# Reading side-chain swaps in a minibinder

The target is a chalcone isomerase domain-containing protein from Shewanella.

Target sequence: MTNLTIQPFFFSAYKPISGLGKLIKLGFSAVLIFASQLGQVYGDQLNTNYQTSTDEAASNIISVAKVDTQSLVKVGEADMDVMWFDVYLAKLYTTDGQYQQNRYPVMLDIEYHRDISAQDLIEATIDQWQAMGLSASEIDNIKTHLSSAWPDVAKGDRLSFVIHNHQLAEFLVNDKPFYQVSDLVFSQAFIDIWLSERTSRPKLRKQLIGEVR

Starting binder sequence: QLSPALDEIVFLLALEIFKELDELADANAGNSSLEAKKAIVDRVFNARLAQMTDPKDRETIRKQQEKFKAYVQ

Computed backbone of the complex, before any changes:
């Protein structure tokens, strides 16, 4: 791990030793997500060995049907505020308006109320994965998607993430397809930043999944 | 009304303070003392102020520090 560098920037949480040093080097923000304690739910999702026909089935995976996101039903919504700063509005959608863990399709739709750079979104995502207890090697295996996942967002932009099924997920920007993901370990680790029982924002999770209003 | 650069600094401080306030509340089952909350605000702001040199910017950030301490009361 490089020590004169970057990861102290991304751990805004650690009151033990890091508060001063991390704040000093902070040129941007983990504006999306707050760290929390997390279990090890994501480390053991590696047995999804796809069994393919004799043809090169990788191309057939790309043709797997996408759900029409306009047909999905809202489960819930939640404001993300940091003190008096209004950061975003999140909404969750499923086929029937009910949430179940690991049931697809599921869509998270985020309307940003501040400008946020793509790099800041990447760093916030990595910070949340670290706080959720993903190891450096687990993060390294999935983080390669982040450089392509989204553009800079402006106030009023919506970034949506839909997991269509076990084989296909997709980022949309203002309802337009932006980036496809065929890596369920990435897709589940990403959406679980909001939906895991170990999220740093349990009240926000409960609102999104329809448990409280 | 803050310049864009100072607004971003204040927002980043808010993120850190909000996170530390949540951790404090969790550690105390929601019964955090006002003194402890203000200490978090002061520590986070003072660390940033130590890195700033422009006197007008420093005064602006100190005014925000007092606003944050009022918020946690």
């Amino acid at each position: 791990m490089t020590n004169l560098t970057i990861q102290p920037f991304f751990f805004s949480a650690y009151k033990p030793i890091s508060g001063l040093g991390k704040l000093i080097k902070l040129g941007f923000s983990a504006v999306l997500i707050f760290a929390s304690q997390l279990g090890q739910v994501y480390g053991d999702q590696l047995n999804t060995n796809y069994q393919t026909s004799t043809d090169e089935a990788a191309s057939n995976i790309i043709s797997v049907a996408k759900v029409d996101t306009q047909s999905l039903v809202k489960v819930g919504e939640a404001d993300m505020d940091v003190m008096w700063f209004d950061v975003y509005l999140a909404k969750l959608y499923t086929t029937d308006g009910q949430y179940q863990q690991n049931r697809y399709p599921v869509m998270l739709d985020i309307e940003y109320h501040r400008d946020i750079s793509a790099q800041d979104l990447i760093e916030a995502t990595i910070d949340q994965w670290q706080a959720m207890g993903l190891s450096a090697s687990e993060i390294d295996n999935i983080k390669t998607h982040l450089s392509s996942a989204w553009p800079d967002v402006a106030k009023g932009d919506r970034l949506s993430f839909v997991i269509h099924n076990h084989q296909l997920a997709e980022f949309l920007v203002n309802d337009k397809p932006f980036y496809q993901v065929s890596d369920l370990v990435f897709s589940q680790a990403f959406i679980d930043i909001w939906l895991s029982e170990r999220t740093s924002r349990p009240k926000l999770r409960k609102q999104l999944i329809g448990e409280v209003r | 009304q803050l310049s864009p650069a100072l607004d971003e600094i204040v927002f980043l401080l808010a993120l850190e303070i909000f996170k530390e306030l949540d951790e404090l509340a969790d550690a105390n089952a929601g019964n955090s003392s006002l003194e402890a909350k203000k200490a978090i605000v002061d520590r986070v702001f003072n660390a940033r102020l130590a890195q700033m040199t422009d006197p007008k910017d420093r005064e602006t950030i100190r005014k925000q520090q007092e606003k944050f301490k009022a918020y946690v009361q």

All structures and binding verdicts here are predictions, with no experiment behind them.

## E20D/F68Y

Binder Glu20 in helix 1 grazes target Lys15, while Phe68 in helix 3 rests against target Met83 and Trp84. Is E20D/F68Y better, worse or equivalent?

Far worse, by prediction, and no reliable pose emerges. The added hydroxyl may suit that greasy patch poorly, though neither swap is tested alone.

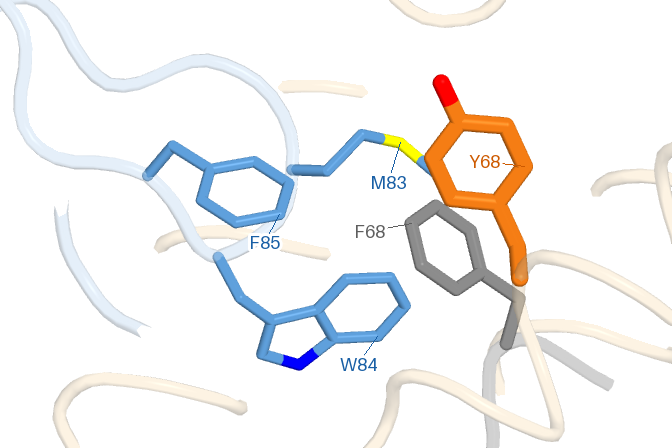
F68Y beside target Met83, Trp84 and Phe85, with the old side chain gray, the new one orange and target residues blue. Here and below, any dashes link polar atoms that lie close in one sampled model; the discussion ignores those that don't recur across predictions.

## K38Q/Q51K

Binder Lys38 and Gln51, in helix 2, make no lasting target contact. Does K38Q/Q51K improve the binder?

It appears not; predicted binding hardly changes. Both positions stay off the interface, which may explain this, although a shifted pose brings binder Ile17 against target Met83.

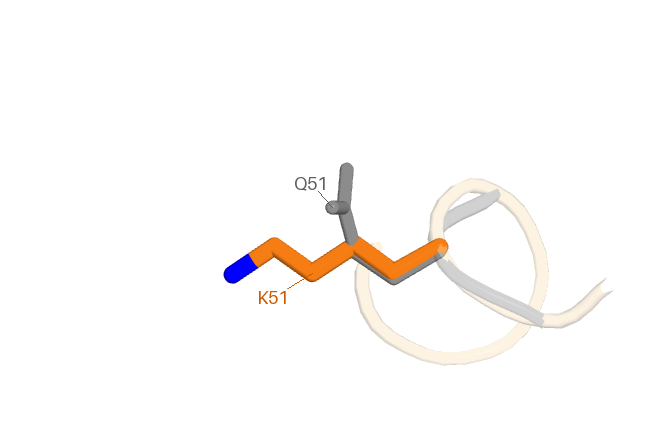
Q51K, with the old binder overlaid on the new pose and no target residue close enough to draw.

## E16H/Q51F/Y71M

Binder Glu16 and Gln51 lack steady partners, but Tyr71 in helix 3 lies against target Met83 and Trp84. Does E16H/Q51F/Y71M tend to improve or spoil binding?

It tends to spoil predicted binding, leaving the placement uncertain. Losing the aromatic ring at 71 is a plausible cause.

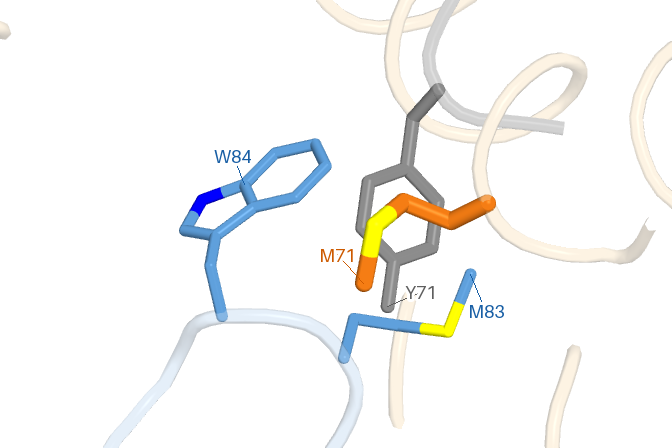
Y71M beside target Met83 and Trp84.

## E23D/R48H

Binder Glu23 in helix 1 brushes target Ala13, and Arg48 in helix 2 has no regular contact. How does E23D/R48H change affinity?

Predicted affinity stays about level. The pose moves and neither new residue engages the target, suggesting that the light touch matters little.

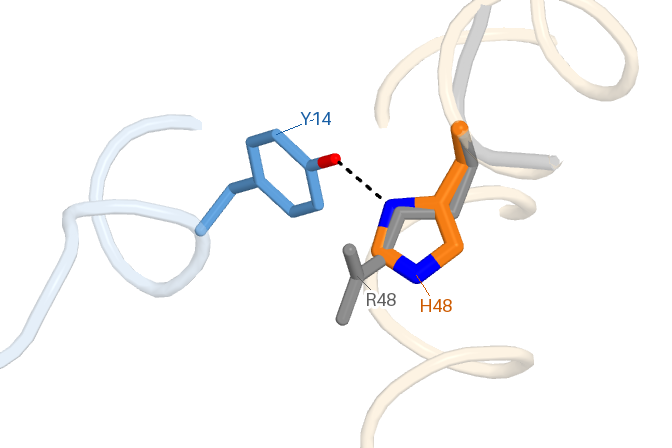
R48H near target Tyr14, with the old binder overlaid on the new pose.

## F11T/E23Q

Binder Phe11 in helix 1 nestles among target Val31, Phe85, Val87 and Arg114, while binder Glu23 is peripheral. Is F11T/E23Q a better, worse or equivalent binder?

It is predicted to be much worse, with no dependable pose. Small, polar threonine probably cannot fill the space the ring occupies.

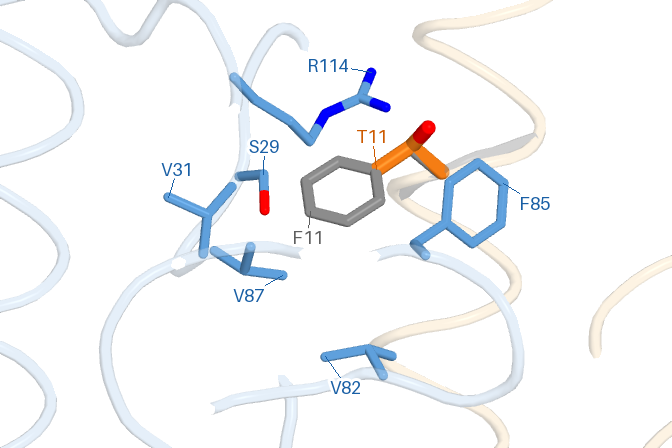
F11T overlaid on the earlier pose, near target Val31, Phe85, Val87 and Arg114.

## D7M/L12I/Y71W

Binder Asp7 in helix 1 forms a salt bridge with target Arg114, Leu12 has no steady partner, and Tyr71 meets target Met83 and Trp84. Does D7M/L12I/Y71W help?

It appears not; modelled binding worsens sharply and the pose is unresolved. Methionine cannot keep the salt bridge, and tryptophan may crowd its neighbors, so either could contribute.

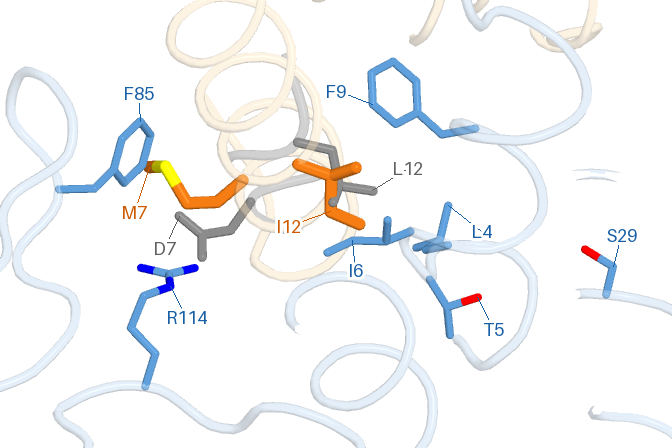
D7M and L12I, with target residues including Phe9, Ser29, Phe85 and Arg114.

## F11V/L12T

Binder Phe11 sits in its largely hydrophobic niche, while neighboring Leu12 stays clear of the target. Would F11V/L12T tend to strengthen or weaken binding?

It greatly weakens predicted binding and yields no trustworthy pose. Valine is hydrophobic, so this suggests that position 11 also needs size or a flat ring.

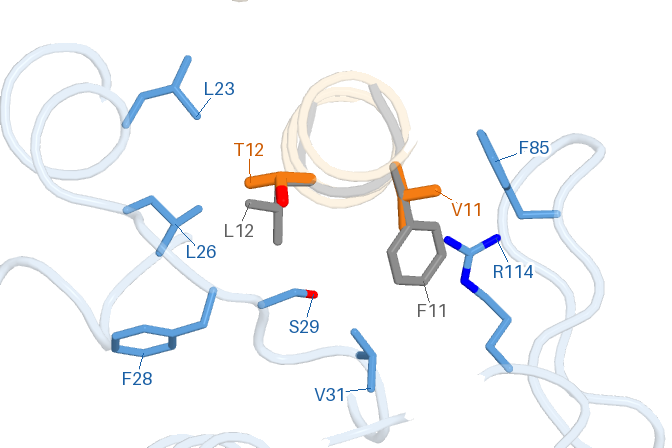
F11V/L12T overlaid on the earlier pose, near target Phe28, Val31, Phe85 and Arg114.

## E8Q/E23Q

Binder Glu8 in helix 1 pairs with target Arg114 but lies near the target's negative Asp120. Binder Glu23 skims target Ala13. What does E8Q/E23Q do to affinity?

It raises predicted affinity, and this variant replaces the start as the current lead. Gln8 hydrogen-bonds to target Arg114 and the backbone of Asp115, while Gln23 has no steady partner. In the adjusted pose, binder Ile17 meets target Met83, and binder Lys19 forms a salt bridge with target Asp127. A neutral amide at 8 plausibly relieves repulsion while keeping a polar link.

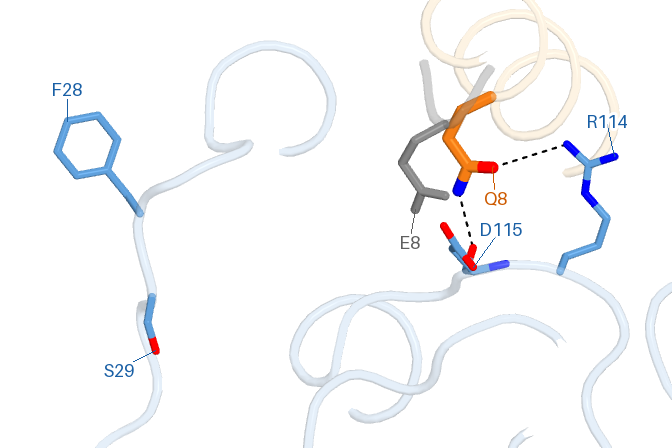
E8Q beside target Phe28, Ser29, Arg114 and Asp115.

## F11V/K19F

In the current lead, Phe11 touches target Phe85, Val87 and Arg114, and Lys19 pairs with target Asp127. Does F11V/K19F come out better, worse or the same?

Much worse in the prediction, without a credible pose. It removes both a ring and a charge, and the result fits the earlier losses with small residues at 11.

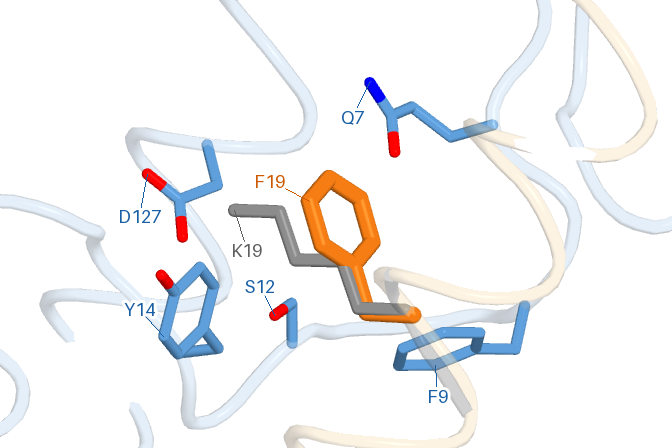
K19F overlaid on the earlier pose, near target Phe9, Tyr14 and Asp127.

## D7A/K67M

Binder Asp7 pairs with target Arg114, and Lys67 in helix 3 lies along target Trp84. Is the binder improved by D7A/K67M?

Apparently not; computed binding falls steeply and no clear placement is found. This again points to the salt bridge at 7, though losing lysine beside an aromatic ring could also matter.

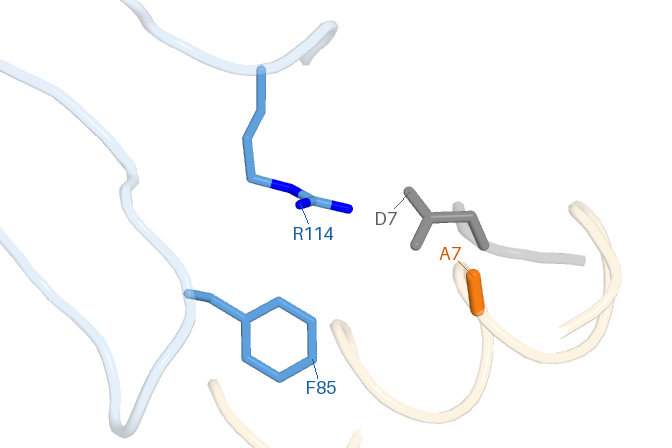
D7A beside target Phe85 and Arg114.

## D26I/F68W

Binder Asp26 in helix 1 is off the interface, while Phe68 contacts target Met83 and Trp84. Is D26I/F68W likely to help or harm binding?

It harms predicted binding severely. Ile26 finds no partner, while Trp68 keeps both contacts and adds target Phe85. However, the pose shifts and binder Ile17 loses target Met83, so the larger ring may be displacing helix 1.

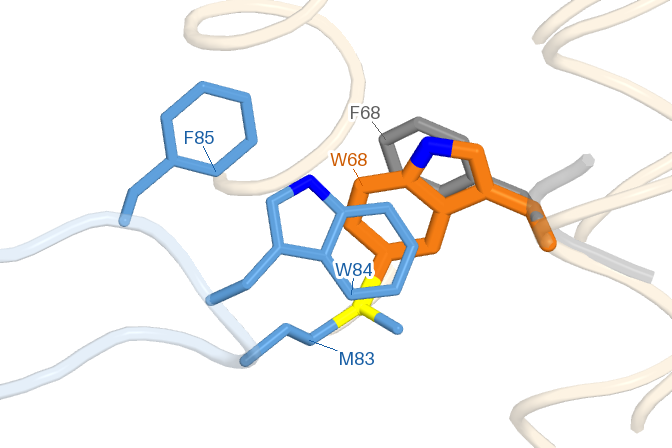
F68W beside target Met83, Trp84 and Phe85.

## F18Q/A29G

Binder Phe18 in helix 1 leans on target Val82, and Ala29 sits in a loop without steady target contact. How does F18Q/A29G affect affinity?

Predicted affinity rises greatly, making this the current lead. The pose adjusts, Gln18 still meets target Val82, and Gly29 remains unengaged. The contacts do not explain the gain; a slimmer side chain or a more flexible loop might ease the fit.

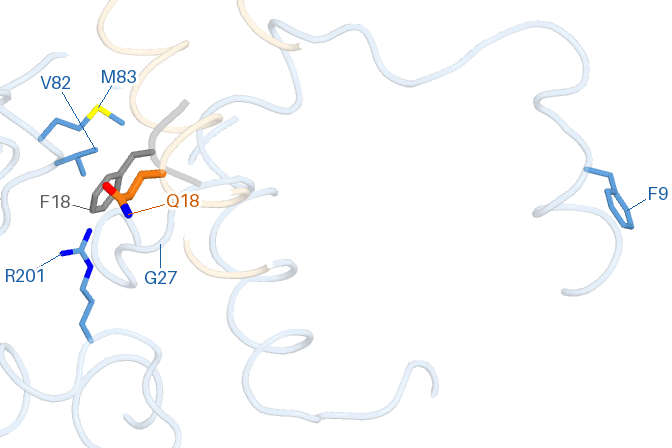
F18Q with target Phe9, Gly27, Val82, Met83 and Arg201.

## D7E/L12M

Binder Asp7 bridges to target Arg114, and Leu12 now just reaches target Asp120. Is D7E/L12M stronger, weaker or equivalent?

Weaker, as modelled. Glu7 keeps the salt bridge and Met12 has no lasting contact, but binder Gln8 loses its bond to the backbone of target Asp115. The longer acid may nudge the helix out of place.

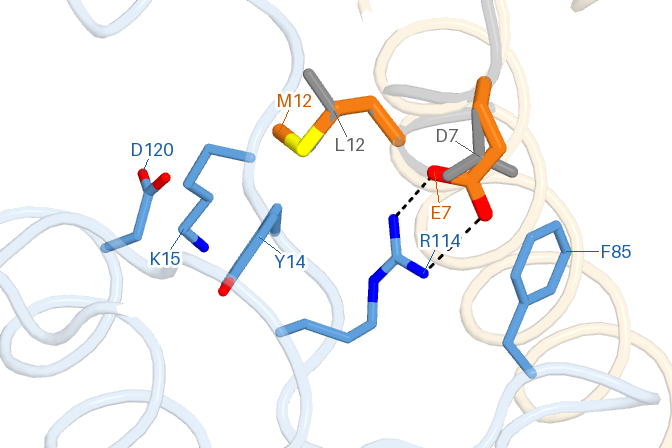
D7E/L12M near target Phe85, Arg114 and Asp120, with the old binder overlaid on the new pose.

## F11Y/L15W/Y71L

Binder Phe11 contacts target Phe85, Val87 and Arg114, Leu15 in helix 1 meets target Val82, and Tyr71 covers target Met83 and Trp84. Does F11Y/L15W/Y71L improve matters?

It seems not; predicted binding is far poorer. Tyr11 keeps its partners, Trp15 adds target Met80, and binder Ala14 gains target Met83. Yet Leu71 holds only target Trp84, and binder Gln8 loses its backbone bond. Extra bulk on helix 1 or the missing ring at 71 may be responsible.

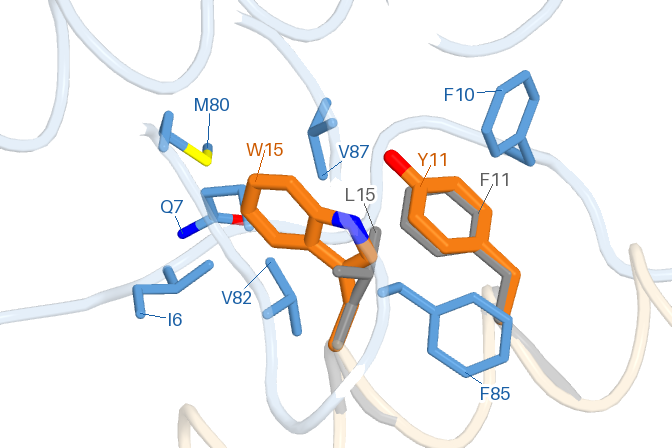
F11Y and L15W near target Met80, Val82, Phe85 and Val87, with the old binder overlaid on the new pose.

## E16R/D26A/Q51K

Binder Glu16 and Asp26 in helix 1 and Gln51 in helix 2 all lack steady target contacts. Does E16R/D26A/Q51K tend to improve or spoil binding?

It tends to improve predicted binding and becomes the current lead. None of the new residues engages the target, but the pose shifts and binder Phe11 gains target Ile116. The effect is presumably indirect, perhaps through the binder's reduced negative charge.

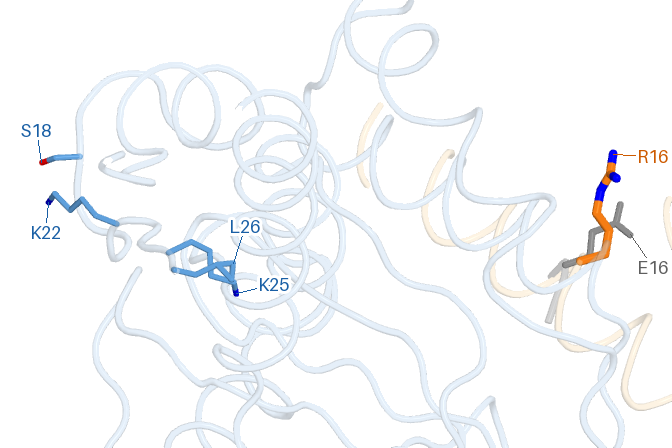
E16R with target Ser18, Lys22, Lys25 and Leu26.

## The resulting design

The best design carries E8Q/E16R/F18Q/E23Q/D26A/A29G/Q51K. Its interface is confidently modelled, and it is predicted to bind far better than the start.

Final binder sequence: QLSPALDQIVFLLALRIQKELDQLAAANGGNSSLEAKKAIVDRVFNARLAKMTDPKDRETIRKQQEKFKAYVQ

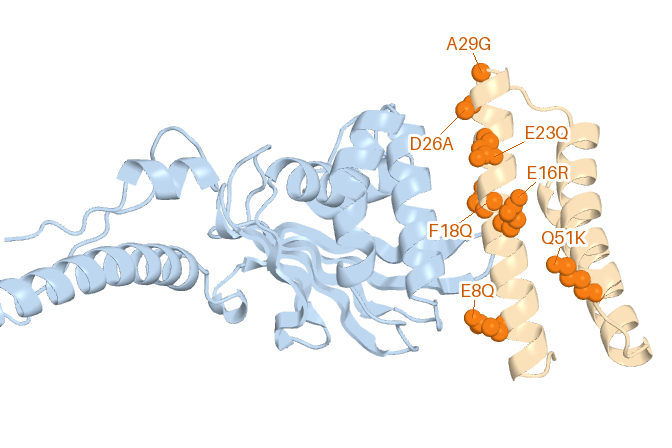
The whole complex, with the target pale blue, the binder pale orange and side chains that differ from the start as orange spheres.

## What this target wants

The predictions favor hydrophobic cover for the target stretch from Val82 to Val87. On binder helix 1, Phe11 is central, supported by Val10, Ala14, Leu15 and Ile17, while glutamine serves at 18. On helix 3, Phe68 and Tyr71 supply rings for target Met83 and Trp84, with binder Lys67 alongside.

Around this patch, they favor a short acid at binder position 7 for target Arg114, a neutral amide at 8 for target Arg114 and the Asp115 backbone, and lysine at 19 for target Asp127.

Because every variant combines swaps, these individual preferences remain inferences. The predictions argue against shrinking binder Phe11, replacing Asp7 or Tyr71, and enlarging Leu15 or Phe68, even when the bigger side chain reaches more of the target.